The target is Ribonuclease P from a Candidatus Diapherotrites archaeon: MNGGRKDLVQGIAEKRIRILFKLAEEFSSKNAERSRQYIELALRIASRNKAKMPKELKAKYCKKCKSFLSEKNSSLEKKGELAVLKCKECGFERKMGL

The starting design is a 65-residue minibinder: QSMKVEIAEDIVREIIKNAKTVEDFKEIKDDIADLLPDKSSPEYKKFIKMLDEGAKEVEKKQKNN

Backbone model:
């Protein structure tokens, strides 16, 4: 697969991931299970196409329970040069670079 | 199962709404098949038809401009 075609596929996958996160946010208070399914699909699309999760979305979901995360159900606490993202839905904590 | 149908419909409609080129429809049928693995179902066939028609509409707009 040449590099130009691979870049096109990854760009298309990123657009779909962003659509799915928009839908996950819209349903996060309406139907949490449906919101989680959008996140799960976005993660499958990223894996299938070897596309990286966009950096700004990495703090918007829980890697364990797949909940969409906002200030209402998560915390981001600075610990030195790292941040700790805590999902309040399941208690999972994740270290992130700043 | 009906939640999977609703999820697939939302995805199909959002992709059609946001598509600017025919490439925006690339491999979307695989994503729909993951949600609706029975390709003989009326829901799957409906969504495939919607995607095909949406791609045609985008192609027409590209050629008419």
């Amino acid at each position: 697969m040449n590099g130009g075609r691979k870049d096109l596929v990854q760009g298309i996958a990123e657009k779909r991931i962003r659509i799915l996160f928009k839908l996950a946010e819209e349903f996060s208070s309406k139907n949490a299970e449906r919101s989680r399914q959008y996140i799960e699909l976005a993660l499958r699309i990223a894996s299938r196409n070897k596309a990286k999760m966009p950096k700004e979305l990495k703090a918007k979901y829980c890697k364990k329970c797949k909940s969409f995360l906002s200030e209402k159900n998560s915390s981001l606490e600075k610990k030195g040069e790292l941040a700790v993202l805590k999902c309040k839905e399941c208690g999972f904590e994740r270290k992130m670079g700043l | 199962q009906s939640m999977k149908v609703e999820i697939a419909e939302d995805i199909v409609r959002e992709i059609i709404k946001n598509a600017k080129t025919v490439e925006d429809f690339k491999e979307i049928k695989d994503d729909i098949a993951d949600l609706l693995p029975d390709k003989s179902s009326p829901e799957y066939k409906k969504f495939i038809k919607m995607l095909d028609e949406g791609a045609k509409e985008v192609e027409k707009k590209q050629k008419n401009n």

The site is mostly helical and rich in positive charge. Binder helix 1 lies against target Ile19, Leu20, Leu23 and Tyr38, flanked by target Lys22 and Arg34. Binder helix 2 meets target Lys15, Arg16, Leu41, Ile45 and Arg48.

All structures and outcomes here come from computation rather than measurement. Each round makes replacements in the baseline, the best binder so far, and is compared with it.

## Round 1: Lys4His and Asp24Asn

According to the prediction, the Lys4His and Asp24Asn variant binds far worse than the starting design. Binder Lys4 only grazes target Gln37, whereas Asp24 forms a salt bridge with target Lys15. Losing that charge may matter, but the variant has no reliable pose and the two effects cannot be separated.

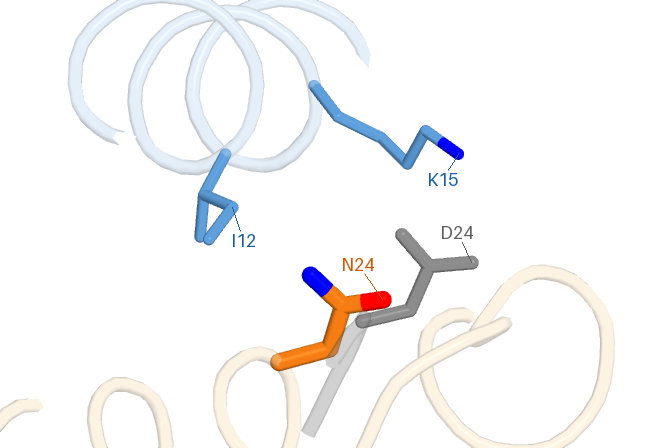
Asp24Asn beside target Ile12 and Lys15, with the old side chain gray, the new one orange and target residues blue. Throughout, dashed lines are the polar contacts of just the one model drawn; the text counts only contacts that most of the models share.

## Round 2: Asp10Glu and Glu27Ile

With Asp10Glu and Glu27Ile present, the binder's hold is expected to loosen sharply. Binder Asp10 pairs with target Arg34 and hydrogen-bonds to target Tyr38, while Glu27 hardly reaches the target. A longer acid at position 10 might misalign those bonds, though the variant cannot be placed with confidence.

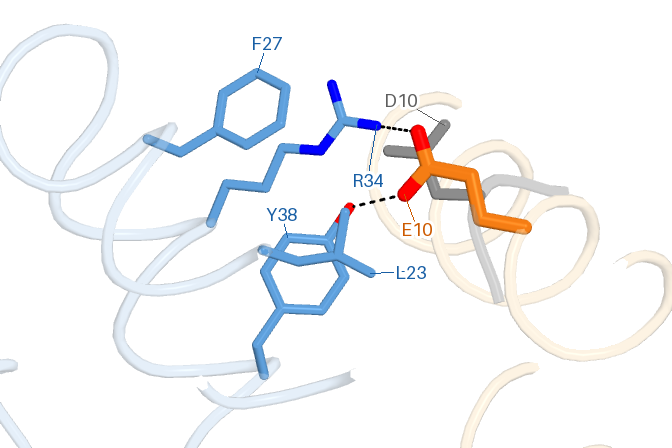
Asp10Glu with target Leu23, Phe27, Arg34 and Tyr38.

## Round 3: Glu6Tyr and Phe25Glu

Introduced together, Glu6Tyr and Phe25Glu greatly impair predicted binding. The first removes an acid paired with target Arg34, and the second puts a charge in place of a ring that just brushes target Arg16. No dependable pose emerges, and either could be responsible.

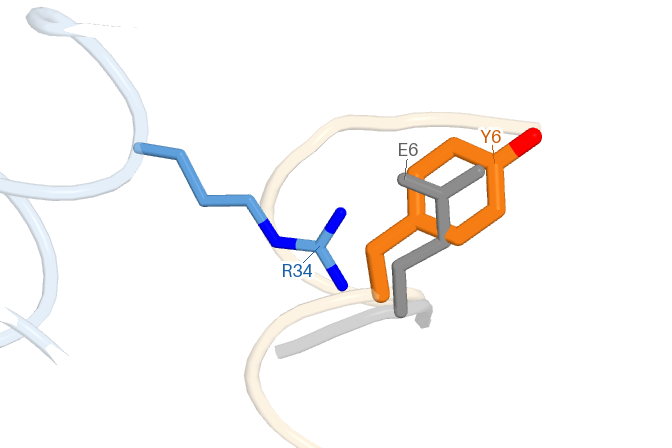
Glu6Tyr with target Arg34.

## Round 4: Lys4Ser and Ile28Asp

The Lys4Ser and Ile28Asp variant is predicted to bind worse than the baseline. Binder Lys4 is peripheral, but Ile28 on helix 2 rests against target Arg16. An acid could in principle pair with that arginine, at the cost of nonpolar surface, but the pose is too uncertain to tell.

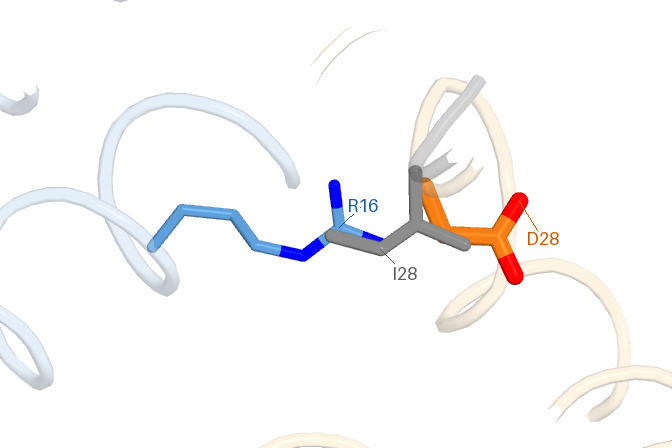
Ile28Asp with target Arg16.

## Round 5: Phe25Gln

With Phe25Gln alone, the modelled hold loosens greatly. Binder Phe25 makes only glancing contact with target Arg16, and the variant has no trustworthy pose, so contacts do not explain the loss. Both polar residues tried here appear in much poorer designs, suggesting that the ring supports the binder's own fold.

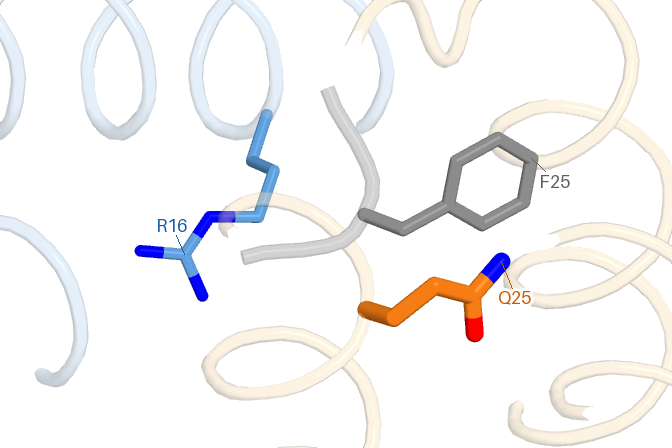
Phe25Gln with target Arg16.

## Round 6: Ile7Tyr

In this binder, Ile7Tyr impairs predicted binding. Binder Ile7, on helix 1, nestles among target Arg34, Gln37 and Tyr38. A rigid aromatic ring may fit poorly there, although the variant's placement is unresolved.

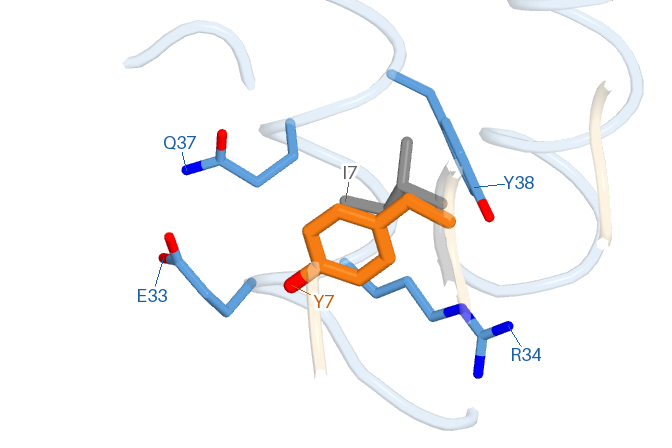
Ile7Tyr with target Glu33, Arg34, Gln37 and Tyr38.

## Round 7: Ile7Met

According to the prediction, the Ile7Met variant binds far better than the baseline. Methionine touches the same target residues as isoleucine, and further contacts appear along helix 1: binder Met3, Ile11 and Glu14 now lie against target Gln37, Tyr38 and Lys22, respectively. A flexible, unbranched side chain plausibly lets the helix settle more snugly. Ile7Met is carried forward.

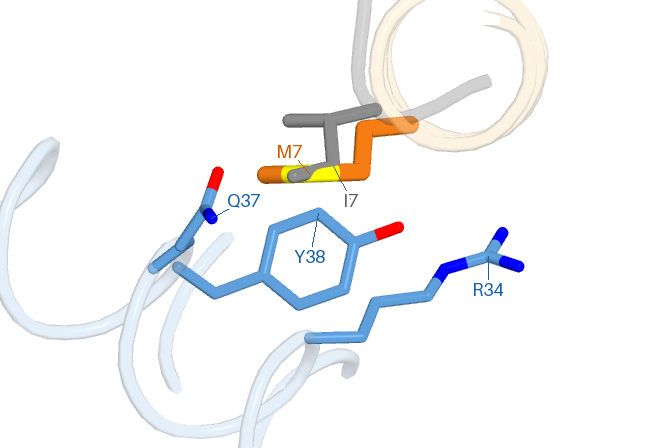
Ile7Met with target Arg34, Gln37 and Tyr38.

## Round 8: Glu6Ile and Asp10Asn

Once Glu6Ile and Asp10Asn are present, the hold is expected to loosen. Binder Ile6 still touches target Arg34, and Asn10 keeps the hydrogen bond to target Tyr38, but both salt bridges to the arginine disappear. It probably needs a negative partner nearby.

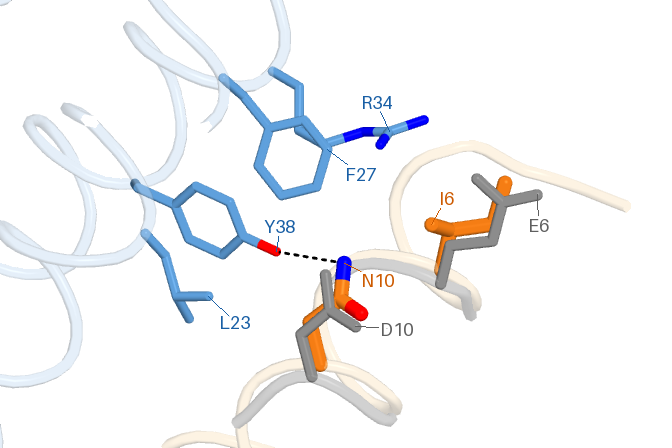
Glu6Ile and Asp10Asn with target Leu23, Phe27, Arg34 and Tyr38.

## Round 9: Asp10Glu and Glu14Asp

Together, Asp10Glu and Glu14Asp severely impair computed binding. The longer binder Glu10 loses the bonds to target Arg34 and Tyr38. The shorter Asp14 loses the salt bridge to target Lys22 and touches only target Ile19. Net charge is unchanged, so the reach of these acids appears to matter.

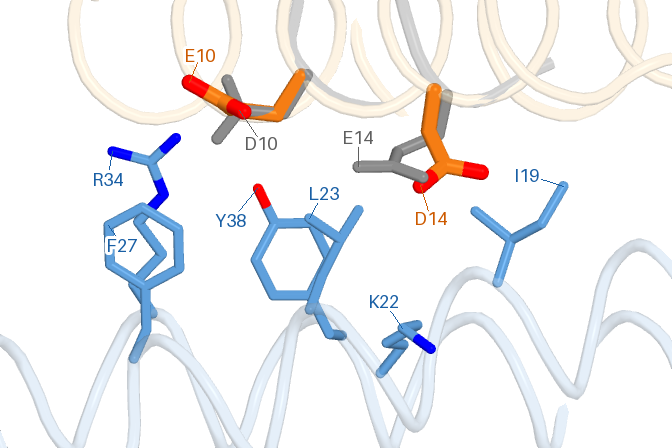
Asp10Glu and Glu14Asp with target Ile19, Lys22, Leu23, Arg34 and Tyr38.

## Round 10: Met7Ala

The Met7Ala variant is predicted to bind far worse than the baseline. It has no reliable pose, but a lone methyl group presumably cannot fill the space that methionine occupies among target Arg34, Gln37 and Tyr38.

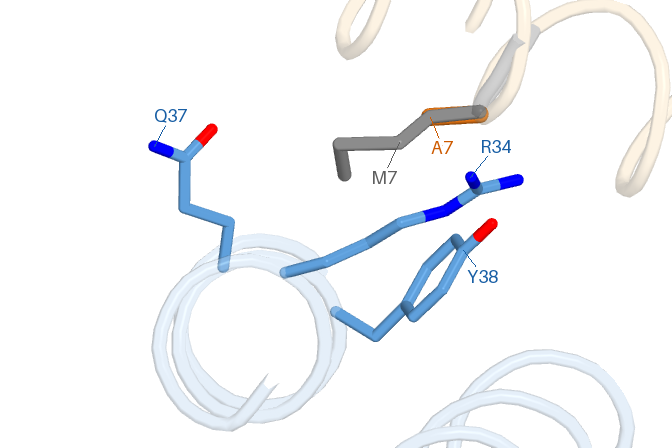
Met7Ala laid onto the earlier design's pose, with target Arg34, Gln37 and Tyr38.

## Round 11: Lys17Arg and Glu27Arg

With Lys17Arg and Glu27Arg, the modelled hold stays about the same. Binder position 17 remains positive beside target Lys22, and Arg27 lies against target Ile12 and Arg16, as Glu27 does in the baseline. Tolerance of this reversal suggests that packing matters more than charge at position 27. Neither replacement is kept.

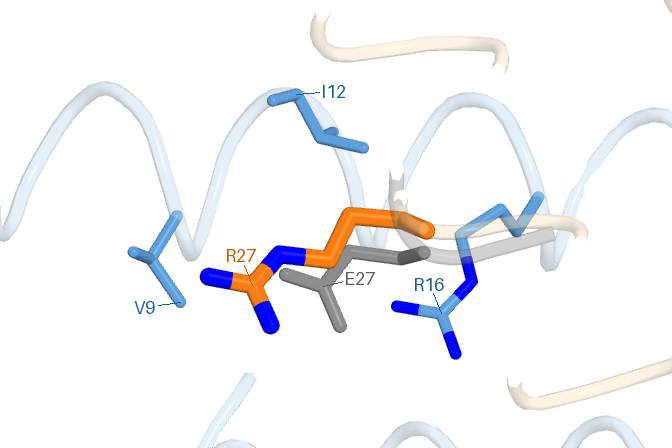
Glu27Arg with target Val9, Ile12 and Arg16.

## Round 12: Asp24Glu and Glu27Tyr

Introduced together, Asp24Glu and Glu27Tyr improve predicted binding. On helix 2, binder Glu24 keeps the salt bridge to target Lys15 and adds packing against it and target Ile12. Binder Tyr27 retains contact with target Ile12 and Arg16 and gains a hydrogen bond to target Arg5.

Nearby, binder Asn18 gains a backbone hydrogen bond with target Lys15, while binder Ile28 leaves target Arg16. Fuller coverage of this target helix may explain the gain, though neither replacement can be credited alone. Both join the baseline.

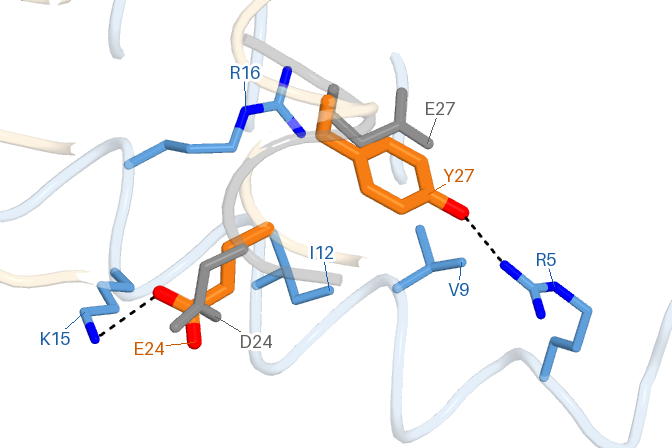
Asp24Glu and Glu27Tyr with target Arg5, Val9, Ile12, Lys15 and Arg16.

## Round 13: Met7Trp and Ile11Leu

According to the prediction, the Met7Trp and Ile11Leu variant binds far worse. Binder Trp7 adds contact with target Glu33, and Leu11 trades target Tyr38 for Leu23. Meanwhile, binder Met3 and Glu6 lose contacts with target Arg34, and Asp10 leaves target Leu23. The bulky ring may displace its neighbours, but the leucine could also contribute.

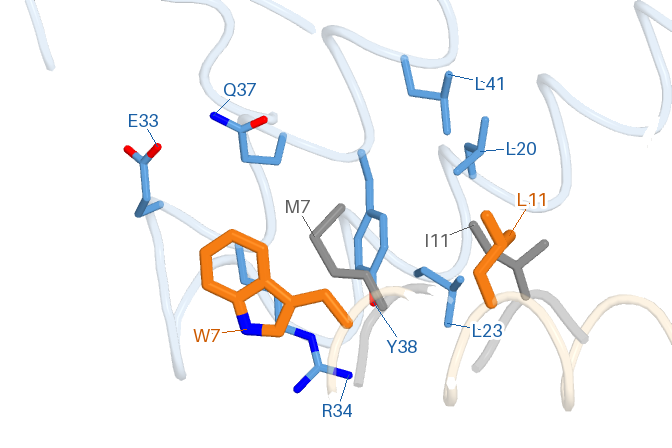
Met7Trp and Ile11Leu with target Leu20, Leu23, Glu33, Arg34, Gln37 and Tyr38.

## Round 14: Met7Ile

With Met7Ile restoring the starting residue, the hold is expected to loosen. Isoleucine meets the same target residues, yet binder Ile11 and Glu14 lose the packing against target Tyr38 and Lys22 gained in round 7. This supports the idea that methionine helps seat the rest of helix 1.

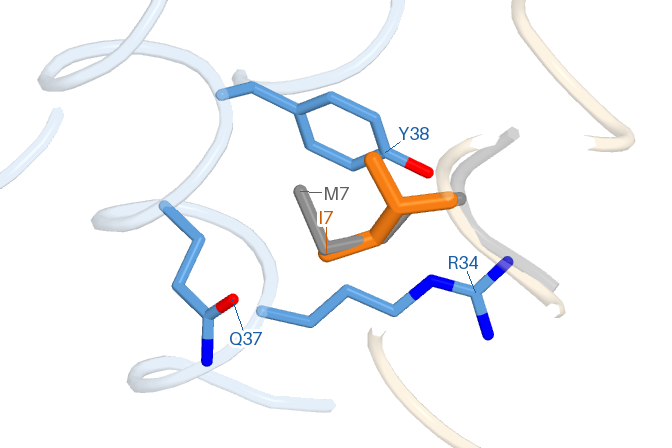
Met7Ile with target Arg34, Gln37 and Tyr38.

## Round 15: Lys17Tyr

In this binder, Lys17Tyr has little effect on predicted binding. It removes a positive charge near target Lys22, but the tyrosine finds no lasting contact. Any repulsion there seems minor, and the baseline stands.

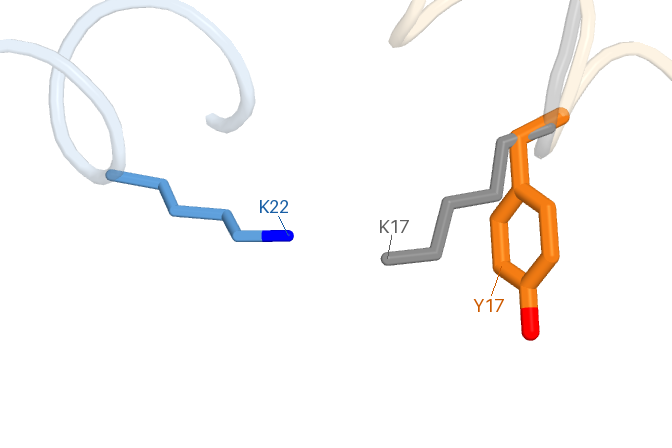
Lys17Tyr with target Lys22.

## Round 16: Glu6Asp

The Glu6Asp variant is computed to bind about as well as the baseline. The shorter acid loses its salt bridge to target Arg34 but keeps the backbone hydrogen bond. Comparison with round 8 suggests that this bridge is dispensable while binder Asp10 still pairs with the arginine. Glu6 stays in the binder.

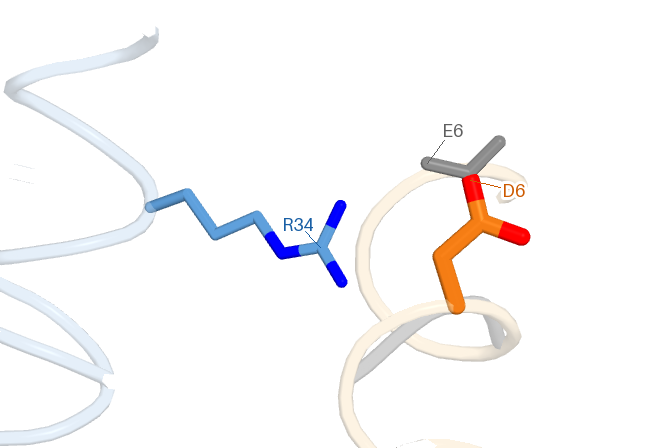
Glu6Asp with target Arg34.

## Round 17: Lys26Glu and Asp31Asn

With Lys26Glu and Asp31Asn present, the predicted hold is essentially unchanged. Binder position 26 no longer puts a positive charge near target Arg5, but gains no stable partner. Binder Asn31 exchanges the salt bridge to target Arg16 for a hydrogen bond and still touches target Ile45. The effects may be small or may cancel, and neither replacement is kept.

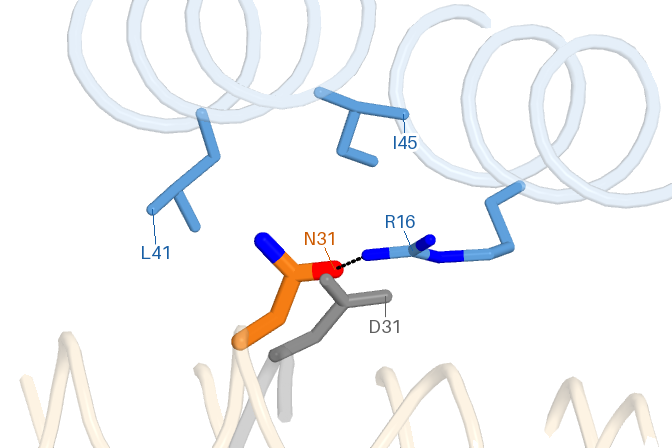
Asp31Asn with target Arg16, Leu41 and Ile45.

## Round 18: Ser40Asn

Introducing Ser40Asn has no appreciable effect on modelled binding. Binder position 40 sits in a loop where neither side chain keeps contact with the target. The baseline is retained.

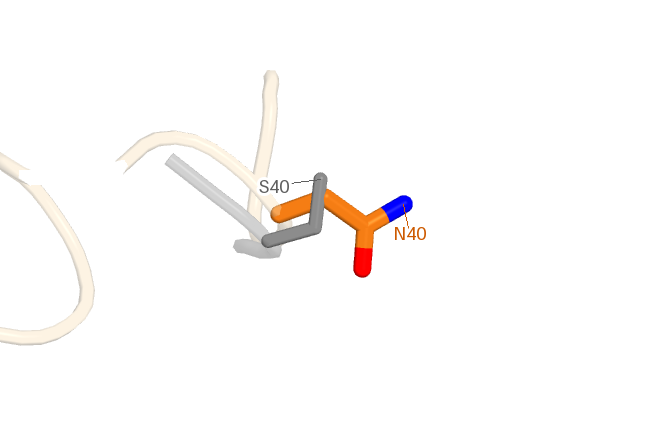
Ser40Asn, with no target residue close enough to be drawn.

## The resulting design

The best design is the baseline from round 12, carrying Ile7Met, Asp24Glu and Glu27Tyr. It is predicted to bind far better than the start, and its interface is modelled with confidence.

Its sequence is: QSMKVEMAEDIVREIIKNAKTVEEFKYIKDDIADLLPDKSSPEYKKFIKMLDEGAKEVEKKQKNN

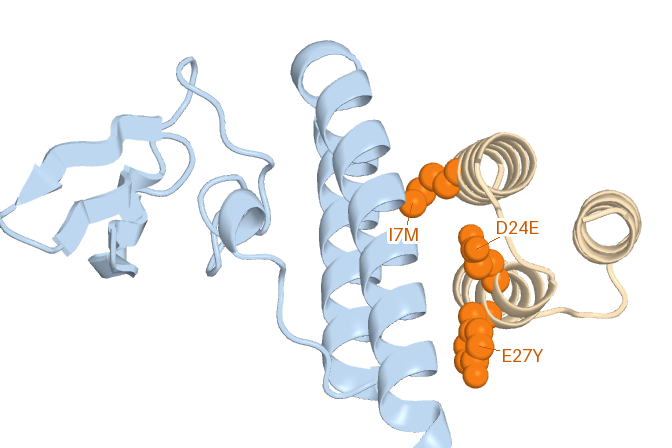
The whole final complex, with the target pale blue, the binder pale orange and side chains that differ from the start as orange spheres.

## What this target wants

On binder helix 1, the predictions favor a long, flexible, nonpolar side chain at position 7, against target Arg34, Gln37 and Tyr38. Methionine does best of those tried. Around it, they favor binder Asp10 for target Arg34 and Tyr38, Ile11 for target Leu20 and Tyr38, and Glu14 for target Lys22, although that evidence comes from paired replacements.

On helix 2, they favor Glu24 and Tyr27 together: a long acid reaching target Lys15 and an aromatic residue hydrogen-bonding to target Arg5, both covering target Ile12. Binder Phe25 is worth keeping despite its scant contact. Binder positions 17 and 40 tolerate the replacements tried, and position 6 accepts a shorter acid.

The predictions argue against tiny or aromatic residues at binder position 7, polar residues at 25, neutralizing both acids that face target Arg34, and swapping the acids at 10 and 14. On this positive surface, they favor acids that reach their partners, set around well-fitted nonpolar packing.